Target, holo-[acyl-carrier-protein] synthase from Streptococcus agalactiae serotype V: MIVGHGIDLQEIEAITKAYERNQRFAERVLTEQELLLFKGISNPKRQMSFLTGRWAAKEAYSKALGTGIGKVNFHDIEILSDDKGAPLITKEPFNGKSFVSISHSGNYAQASVILEEEK

Starting antibody Fv: VH: EVQLVQSGAEVKKPGASVKVSCKASGYTFTDAVMHWVRQAPGQGLEWIGYINPKLGRATYRRKFQGRVTMTADTSTSTVYMELSSLRSEDTAVYYCARQIEDSDGDAFDYWGQGTLVTVSS VL: DVQVTQSPSSLSASVGDRVTITCRSSQSLLFKEEDLLLSWYLHKPGKAPQLLIYEASTRASGVPDRFSGSGSGTDFTLTISSLQPEDFATYYCQQTYLYLDTFGQGTKVEIK

Computed backbone of the complex, before any changes:
């Protein structure tokens, strides 16, 4: 049974400005494993798209739980890639099935998160 | 030691522009973001925006978008804030403030002495 | 948009009093367990603002032990354990979130 659904739309330029103000912003948003992926992206636009997508996904996740991000730390949620390159939630506070999709268009990233009880 | 020295007081008429300077010393100028904050008489502190002097890129509070321009001159370690289309509500003390250098937070650890800008008819 | 509201707007106190000022954010902001992007400043007329506390509870260099900050989620407190003559000032909280910095409206601490 689906018990939560969240969506977030985030402007990439806003995230880029936050990162440029203090590059530790990436460490605040990303887990250590996500940060390794981030640092491995050589193209600056793709790097900012990655960061923005993870931000949007974690915000969407928090909305799906019915809480703002402040109660769910950004580091409680980890999104890596599966063997097909699709985003996969690998660390999370929800005890059940979770699904994430991330899309980019123009100067925006959007994420959708669905939470499903297994029982 | 870290010092931020601002230009002197200005008196302007409505519709004019003002350009306030902030000269930094005692640290590597390009290592810290510089913010601008103002206080109108009887009012609280109001954040205007910042410039990253390494990149020469600025971000402004929406209220000031289109009227404010921030620039940095790395050869003189000086940041400038220009505010155009001045109105009486822009009468304030304008401060430059350095963002904490070591990235532990986003607080402002050193401030300039302030520049009074008076806008009067 | 993140908004920050201080309480009270002003208070009267005597030297030696314990003073508590609160700051409430419209949005909870916690990136790591202890990363709270909330700061406190002291401001006296004719002087530049002075940083007191950053990251909610970390005392800035040279700030006396009587100043302490605490809080979690959306509710933050600045405490002055024993008010001194030099502490009569206006106090501001500041929240930094993404690309927005917002100061609270200020709390004026006046001599009784």
């Amino acid at each position: 049974m689906i018990v939560g659904h969240g969506i977030d739309l985030q402007e990439i330029e806003a995230i880029t400005k936050a990162y440029e103000r203090n590059q530790r912003f990436a460490e605040r948003v990303l887990t250590e494993q996500e940060l390794l992926l981030f640092k491995g992206i050589s193209n600056p636009k793709r790097q900012m798209s990655f960061l923005t997508g993870r931000w949007a996904a974690k915000e969407a996740y928090s909305k799906a739980l019915g809480t703002g991000i402040g109660k769910v730390n950004f580091h409680d949620i980890e999104i890596l890639s599966d063997d097909k390159g699709a985003p996969l939630i690998t660390k999370e506070p929800f005890n059940g099935k979770s699904f994430v999709s991330i899309s980019h268009s123009g100067n925006y990233a959007q994420a959708s998160v669905i939470l499903e009880e297994e029982k | 030691e870290v010092q931020l020295v601002q230009s002197g007081a200005e008196v302007k008429k409505p519709g004019a522009s003002v350009k306030v300077s902030c000269k930094a010393s005692g640290y590597t100028f390009t290592d810290a973001v510089m913010h601008w904050v103002r206080q109108a008489p009887g009012q609280g502190l109001e954040w205007i925006g910042y410039i990253n002097p390494k990149l020469g890129r600025a971000t402004y509070r929406r209220k000031f978008q289109g009227r404010v321009t921030m620039t940095a001159d790395t050869s003189t370690s000086t940041v400038y804030m220009e505010l155009s289309s001045l109105r009486s509500e822009d009468t304030a003390v304008y401060y430059c403030a350095r963002q904490i250098e070591d990235s532990d937070g986003d607080a402002f650890d050193y401030w300039g002495q302030g520049t009074l800008v008076t806008v009067s008819s | 948009d993140v908004q920050v509201t201080q309480s009270p707007s002003s208070l009267s106190a005597s030297v030696g009093d314990r003073v508590t000022i609160t700051c409430r954010s419209s949005q909870s902001l916690l990136f790591k367990e202890e990363d709270l992007l909330l700061s406190w400043y002291l401001h006296k007329p004719g002087k530049a603002p002075q940083l007191l506390i950053y990251e909610a509870s970390t005392r800035a260099s040279g700030v006396p032990d009587r100043f302490s900050g605490s809080g979690s989620g959306t509710d933050f407190t600045l405490t002055i354990s024993s008010l001194q003559p030099e502490d009569f000032a206006t106090y501001y909280c500041q929240q930094t979130y993404l690309y927005l910095d917002t100061f609270g409206q200020g709390t004026k601490v006046e001599i009784k």

The site is mostly helical. It includes a charged stretch (K17, E20, R21, R24, R28), a hydrophobic patch (A14, I15, A18, F25, W55), and a flank around E59, S62 and F74. Binder residues are marked HC or LC for heavy or light chain and numbered sequentially along each; unmarked residues belong to the target. All structures and effects on binding here are computed, not measured. Each trial mutates the baseline, meaning the best design so far.

Problem: What follows from HC N52D in CDR-H2 together with HC D106E in CDR-H3?

Solution: The pair is predicted to be very harmful. In the baseline, HC N52 hydrogen-bonds to the E20 backbone, while HC D106 forms salt bridges with R21 and R28 and a hydrogen bond with N22. The variant cannot be placed reliably. A new acid beside E20 may be repelled, or the longer glutamate may fit poorly.

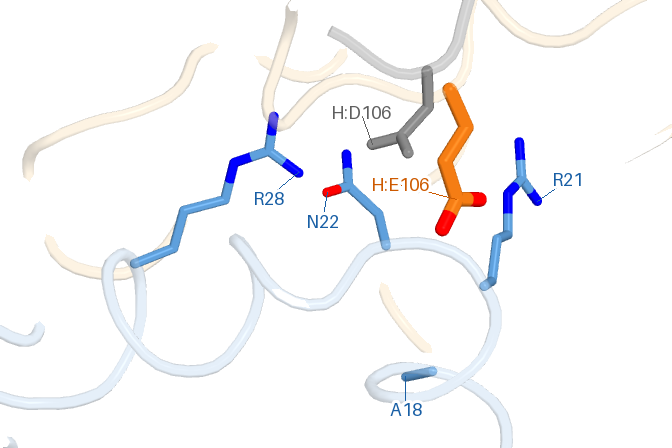
HC D106E overlaid on the earlier pose near A18, R21, N22 and R28, with the old side chain gray, the new one orange and target residues blue. Throughout, dashed lines are the polar contacts of just the one model drawn; the description keeps to bonds found in a majority of the models.

Problem: How does the design fare with HC Y50K in CDR-H2 and LC D101E in CDR-L3?

Solution: These mutations are expected to hurt badly. HC Y50 lies against R21 and hydrogen-bonds to the K17 backbone, and LC D101 pairs with the charge of R21. No dependable pose emerges, but lysine would put a positive charge beside two basic residues, and glutamate could misalign the salt bridge.

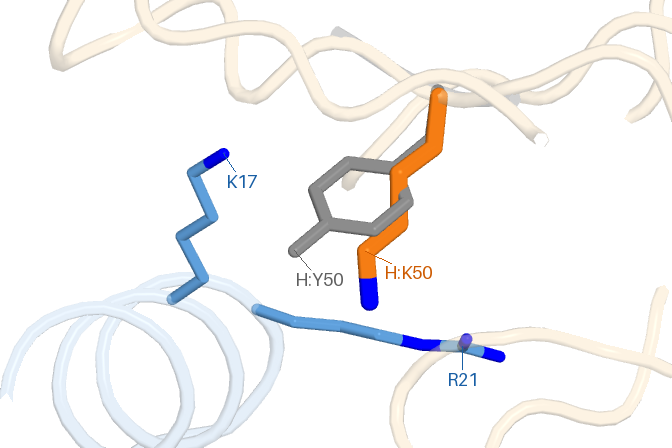
HC Y50K superimposed on the earlier pose, beside K17 and R21.

Problem: What is the effect of LC L30Y in CDR-L1 plus LC L98D in CDR-L3?

Solution: It is predicted to be strongly harmful. LC L30 originally touches N73, and LC L98 rests on I15, F25 and W55. The variant's placement is uncertain. Burying a carboxylate in that hydrophobic patch is a likely cost, though the bulky tyrosine may contribute.

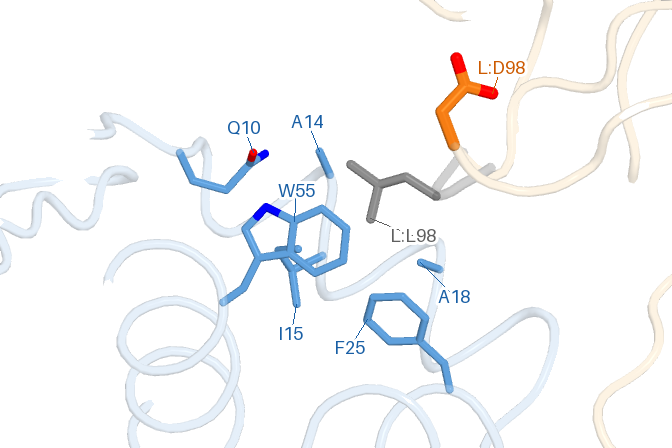
LC L98D overlaid on the earlier pose, among I15, A18, F25 and W55.

Problem: What happens with LC E33Q in CDR-L1 and LC E55D in CDR-L2?

Solution: This combination is expected to help, and it becomes the baseline. LC E33 has no stable contact, whereas LC Q33 lies against S62, V72 and F74. LC E55 only grazes R28, and LC D55 has no lasting partner. The pose shifts, bringing LC F31 onto F25 and away from F74. A neutral amide may settle more easily than an acid on the flank near E59, although neither mutation is tested alone.

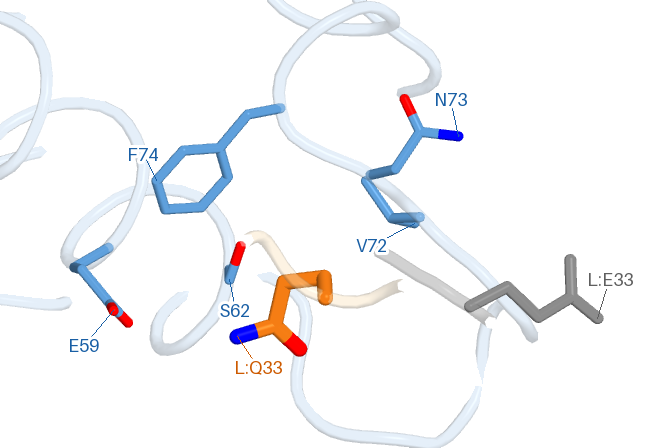
LC E33Q near E59, S62, V72 and F74, with the old binder superimposed on the new pose.

Problem: How do HC D106P in CDR-H3 and LC D101Y in CDR-L3 compare with this baseline?

Solution: They are predicted to be very harmful. HC D106 here hydrogen-bonds to R21 through its backbone, bonds to N22 and pairs with R28, while LC D101 pairs with R21. The variant has no trustworthy pose. Removing two acids from a basic surface is a plausible cause, and proline also constrains the loop.

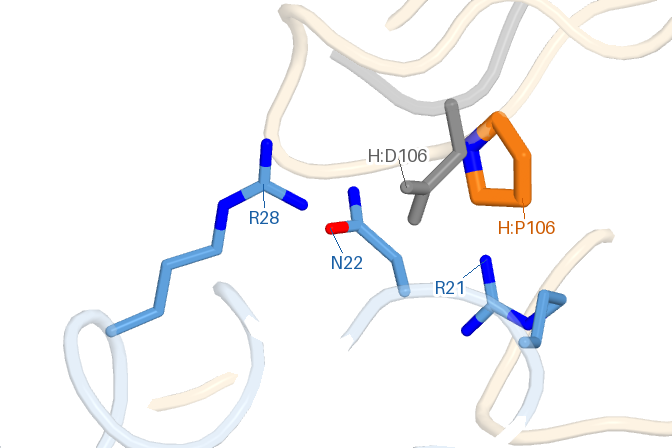
HC D106P with R21, N22 and R28.

Problem: What comes of two CDR-H2 mutations, HC Y50H and HC R57S?

Solution: Together they are expected to hurt severely. HC Y50 contacts K17 and R21, and HC R57 lies along E20 in a salt bridge. The new contacts cannot be assigned, but serine cannot supply the charge, and histidine may fall short of the K17 backbone.

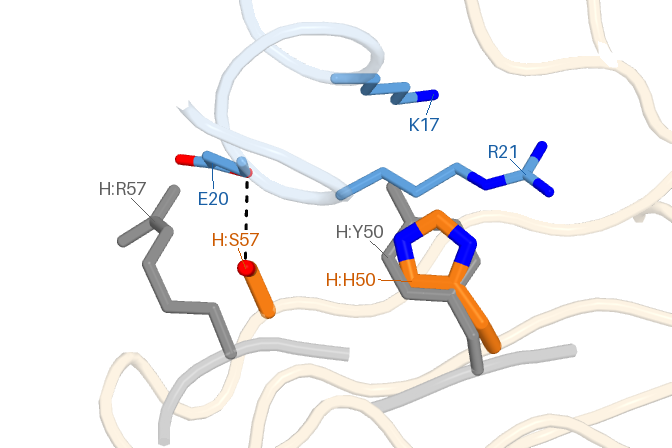
HC Y50H and HC R57S with K17, E20 and R21.

Problem: Where do HC T59Q in CDR-H2 and HC S103D in CDR-H3 leave the design?

Solution: The change is predicted to be highly harmful. HC T59 only brushes K17, while HC S103 touches R24 and bonds to R28 through its backbone. An acid near two arginines looks attractive, yet no reliable pose results, and the old contacts do not explain why.

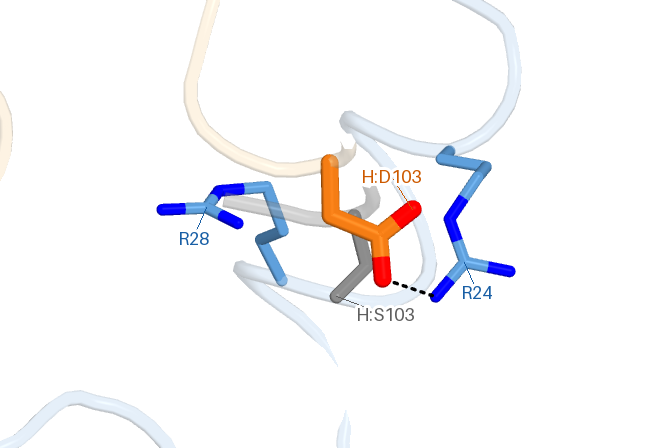
HC S103D beside R24 and R28.

Problem: What if HC Y50D in CDR-H2 accompanies HC S103W in CDR-H3?

Solution: This is expected to hurt greatly. Aspartate removes the ring lying against R21, and tryptophan adds bulk where serine meets R24 and R28. With the pose unresolved, either could be responsible. Still, basic, acidic and smaller aromatic replacements for HC Y50 all appear in poor variants, suggesting that tyrosine's shape and reach matter.

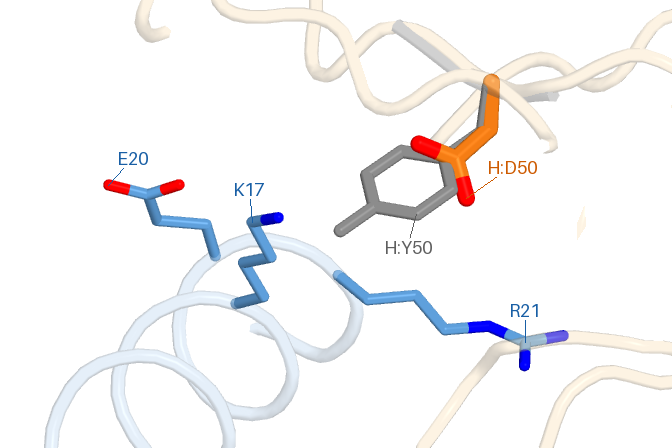
HC Y50D overlaid on the earlier pose, near K17, E20 and R21.

Problem: What results from LC D55E in CDR-L2 with LC T96V in CDR-L3?

Solution: The pair is predicted to be very helpful, and both are carried forward. LC position 55 regains its original glutamate and has no stable contact in either form. LC V96 lies against R21, as the threonine does. The pose shifts: HC H35 meets R21 and HC T59 settles on K17, while HC D106 loses its salt bridge to R28. Swapping a hydroxyl for a methyl may better suit the aliphatic part of R21, though this trial does not isolate that mutation.

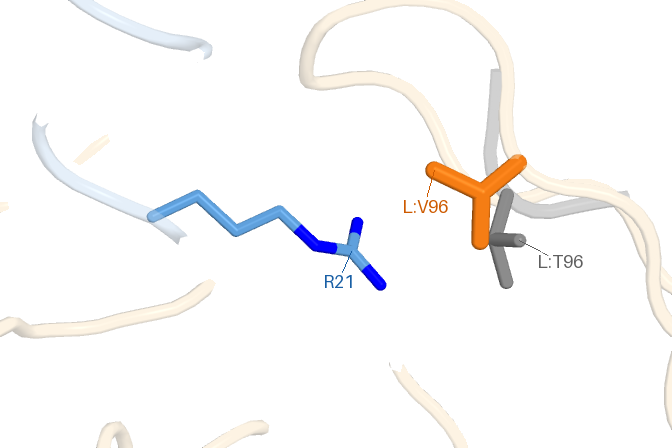
LC T96V next to R21.

Problem: How does the new baseline respond to HC Q99K in CDR-H3 and LC L98G in CDR-L3?

Solution: These are expected to hurt badly. HC Q99 hydrogen-bonds to the backbone and side chain of R21, and LC L98 covers A18, F25 and W55. No convincing pose is found. Lysine probably repels R21, and glycine would leave the hydrophobic patch uncovered.

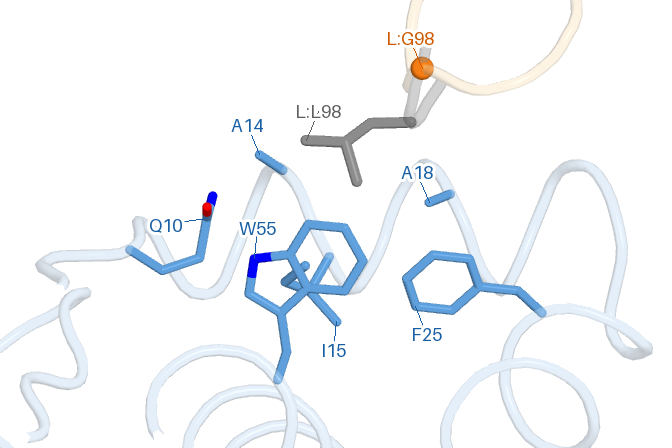
LC L98G superimposed on the earlier pose, near A18, F25 and W55.

Problem: What do HC H35W in CDR-H1 and LC L30K in CDR-L1 do?

Solution: They are predicted to be harmful. HC W35 still touches R21, but LC K30 keeps only S62 from leucine's contacts with E59, S62 and K63. Backbone hydrogen bonds form elsewhere, while those from HC Y50 to K17 and HC D106 to R21 disappear. The larger ring may disturb the fit around R21, and lysine may be unwelcome near K63.

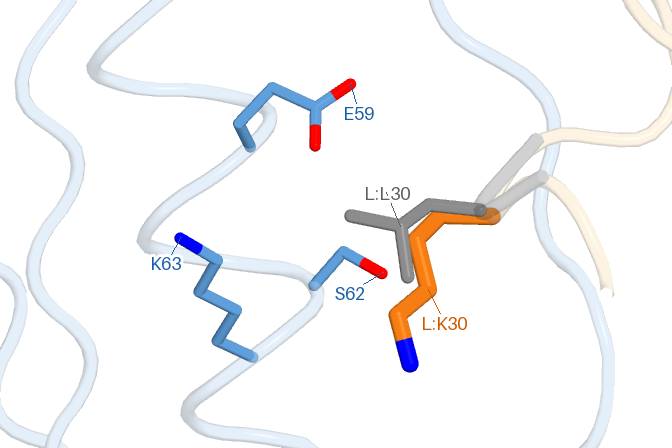
LC L30K with E59, S62 and K63.

Problem: What is the outcome of LC S28T in CDR-L1 plus LC V96A in CDR-L3?

Solution: The combination is expected to hurt substantially. LC T28 loses serine's faint contact with K71, and LC A96 scarcely reaches R21. The binder shifts, HC H35 leaves R21, and HC D104 trades its salt bridge from R24 to R28. Alanine may be too small to support R21 as valine does.

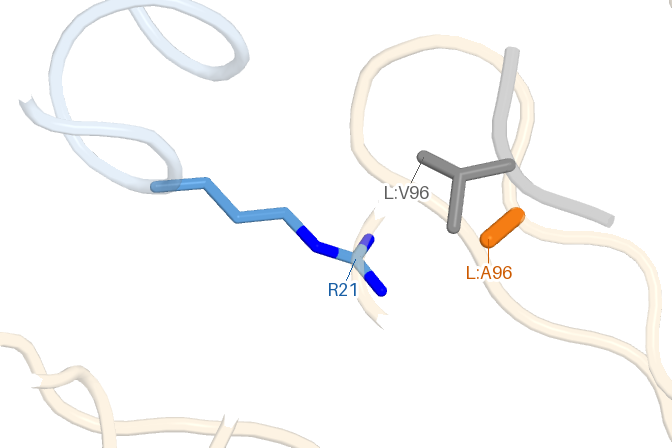
LC V96A next to R21.

Problem: What happens when CDR-H3 takes both HC D102S and HC D106A?

Solution: The change is predicted to be harmless but no improvement, so the baseline stays. HC position 102 goes from grazing R24 to grazing N22. HC A106 gives up aspartate's bonds to R21 and N22, but the backbones of HC G105 and HC D104 gain hydrogen bonds to those residues, which may compensate.

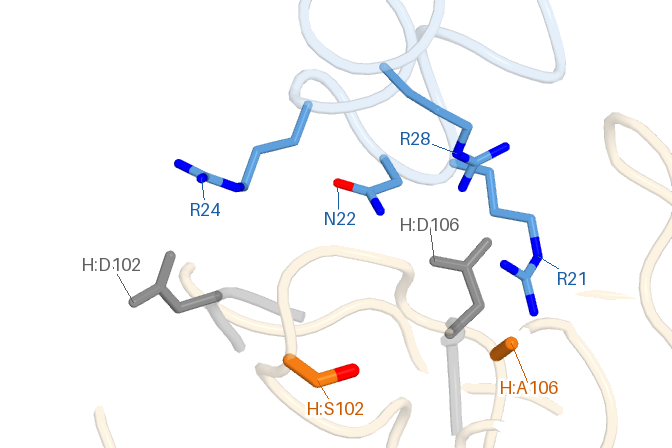
HC D106A and HC D102S with R21, N22, R24 and R28.

Problem: How do HC V33E in CDR-H1 and LC L98I in CDR-L3 fare?

Solution: They are predicted to be very harmful. HC V33 sits against R21, whereas HC E33 only skims E20 and R21 and forms no salt bridge. LC I98 keeps W55 but exchanges A18 and F25 for A14, and HC L55 loses E20. Repulsion from E20 or altered hydrophobic packing could be the cause.

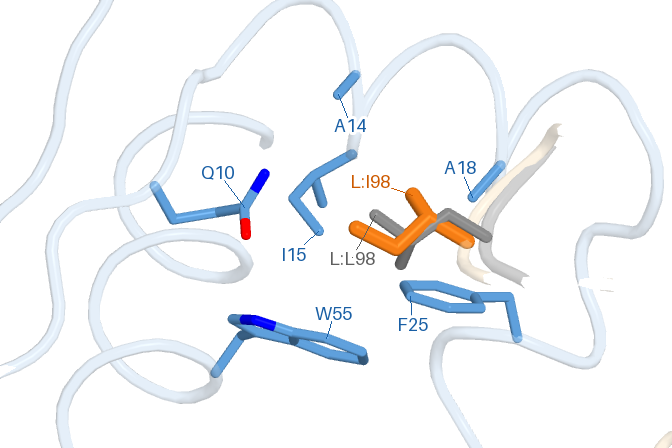
LC L98I among A14, A18, F25 and W55.

Problem: What if LC L98I is paired instead with HC S103M in CDR-H3?

Solution: This pairing is expected to make little difference and is not kept. HC M103 lies against R24, replacing serine's backbone bond to N22. LC I98 again leaves A18 and F25, now touching A14, I15 and W55. Isoleucine thus seems tolerable, which points to HC V33E as the likelier source of harm in the previous trial.

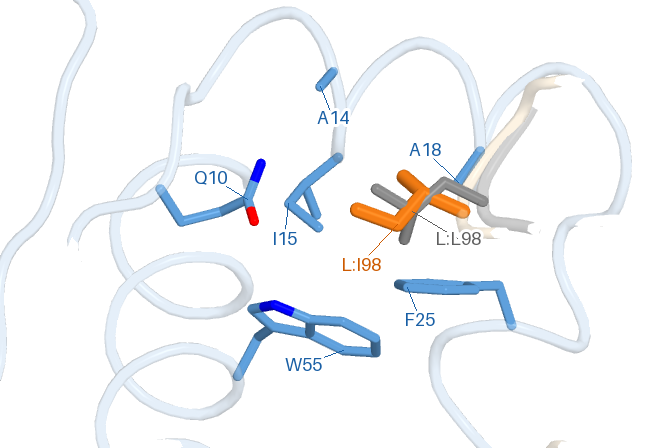
LC L98I among A14, I15, F25 and W55.

Problem: What follows from HC Q99E in CDR-H3 and LC L30T in CDR-L1?

Solution: They are predicted to be harmless, without a gain, and the baseline stands. HC E99 replaces glutamine's hydrogen bonds to R21 with a salt bridge, while HC D106 switches from R21 to R28. LC T30 hydrogen-bonds to E59 but lacks leucine's contacts with S62 and K63. The gains and losses appear to cancel.

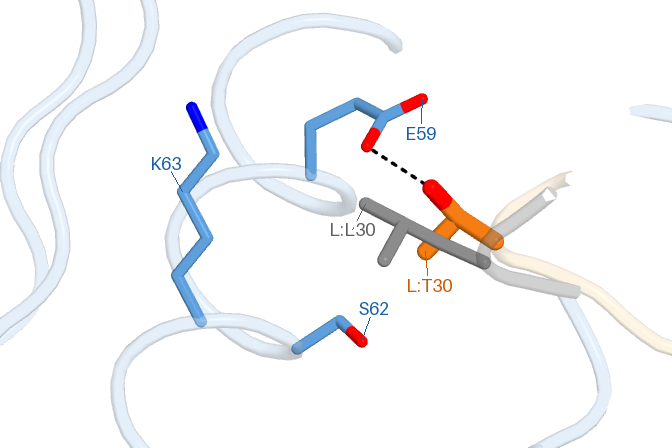
LC L30T with E59, S62 and K63.

Problem: What is the effect of HC D106Q in CDR-H3 with LC V96Q in CDR-L3?

Solution: The two are expected to hurt severely. HC D106 and LC V96 both engage R21, but each glutamine only brushes it. The pose shifts, parting HC H35 from R21 and HC T59 from K17. Since an earlier variant tolerates alanine at HC position 106, losing the compact valine may matter more, though glutamine could be a poor fit at either site.

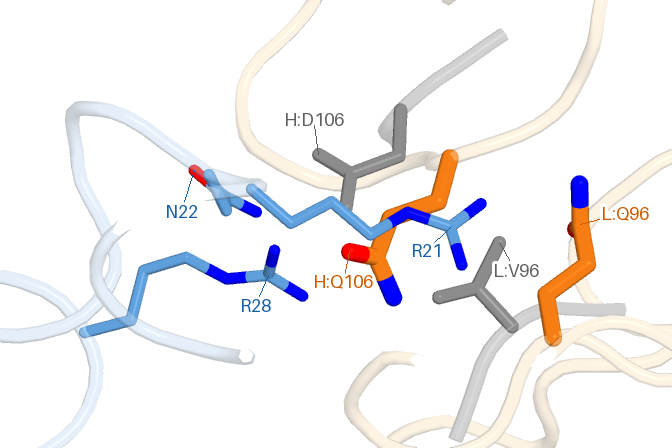
HC D106Q and LC V96Q with R21, N22 and R28.

The best design overall carries LC E33Q and LC T96V and is predicted to be far better than the start: VH: EVQLVQSGAEVKKPGASVKVSCKASGYTFTDAVMHWVRQAPGQGLEWIGYINPKLGRATYRRKFQGRVTMTADTSTSTVYMELSSLRSEDTAVYYCARQIEDSDGDAFDYWGQGTLVTVSS VL: DVQVTQSPSSLSASVGDRVTITCRSSQSLLFKQEDLLLSWYLHKPGKAPQLLIYEASTRASGVPDRFSGSGSGTDFTLTISSLQPEDFATYYCQQVYLYLDTFGQGTKVEIK

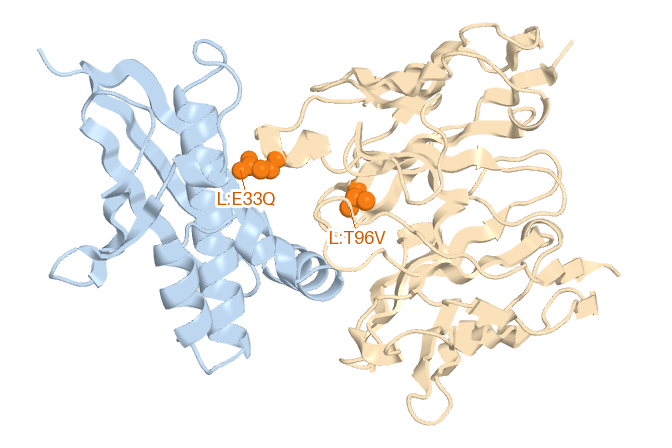
The final complex, with the target pale blue, the binder pale orange and the side chains that differ from the start as orange spheres.

The predictions favor a binder that closely surrounds R21. HC V33, HC H35, HC Y50 and LC V96 supply packing, while HC Q99, HC D106 and LC D101 supply hydrogen bonds and negative charge. Tyrosine at HC position 50 and a compact hydrophobic residue at LC position 96 appear preferred, with HC N52 and the basic HC R57 holding neighboring E20. CDR-H3 has some latitude, since variants containing HC E99, HC M103 or HC A106 hold level.

Beyond R21, they favor leucine or isoleucine at LC position 98 against W55, and neutral glutamine at LC position 33 near F74, where the aromatic LC F31 also packs broadly. They disfavor variants that put charge or glycine on the hydrophobic patch, lysine beside R21, acids beside E20, or a smaller or longer polar residue in place of LC V96. Because the mutations come in pairs, each of these single-position preferences remains an inference.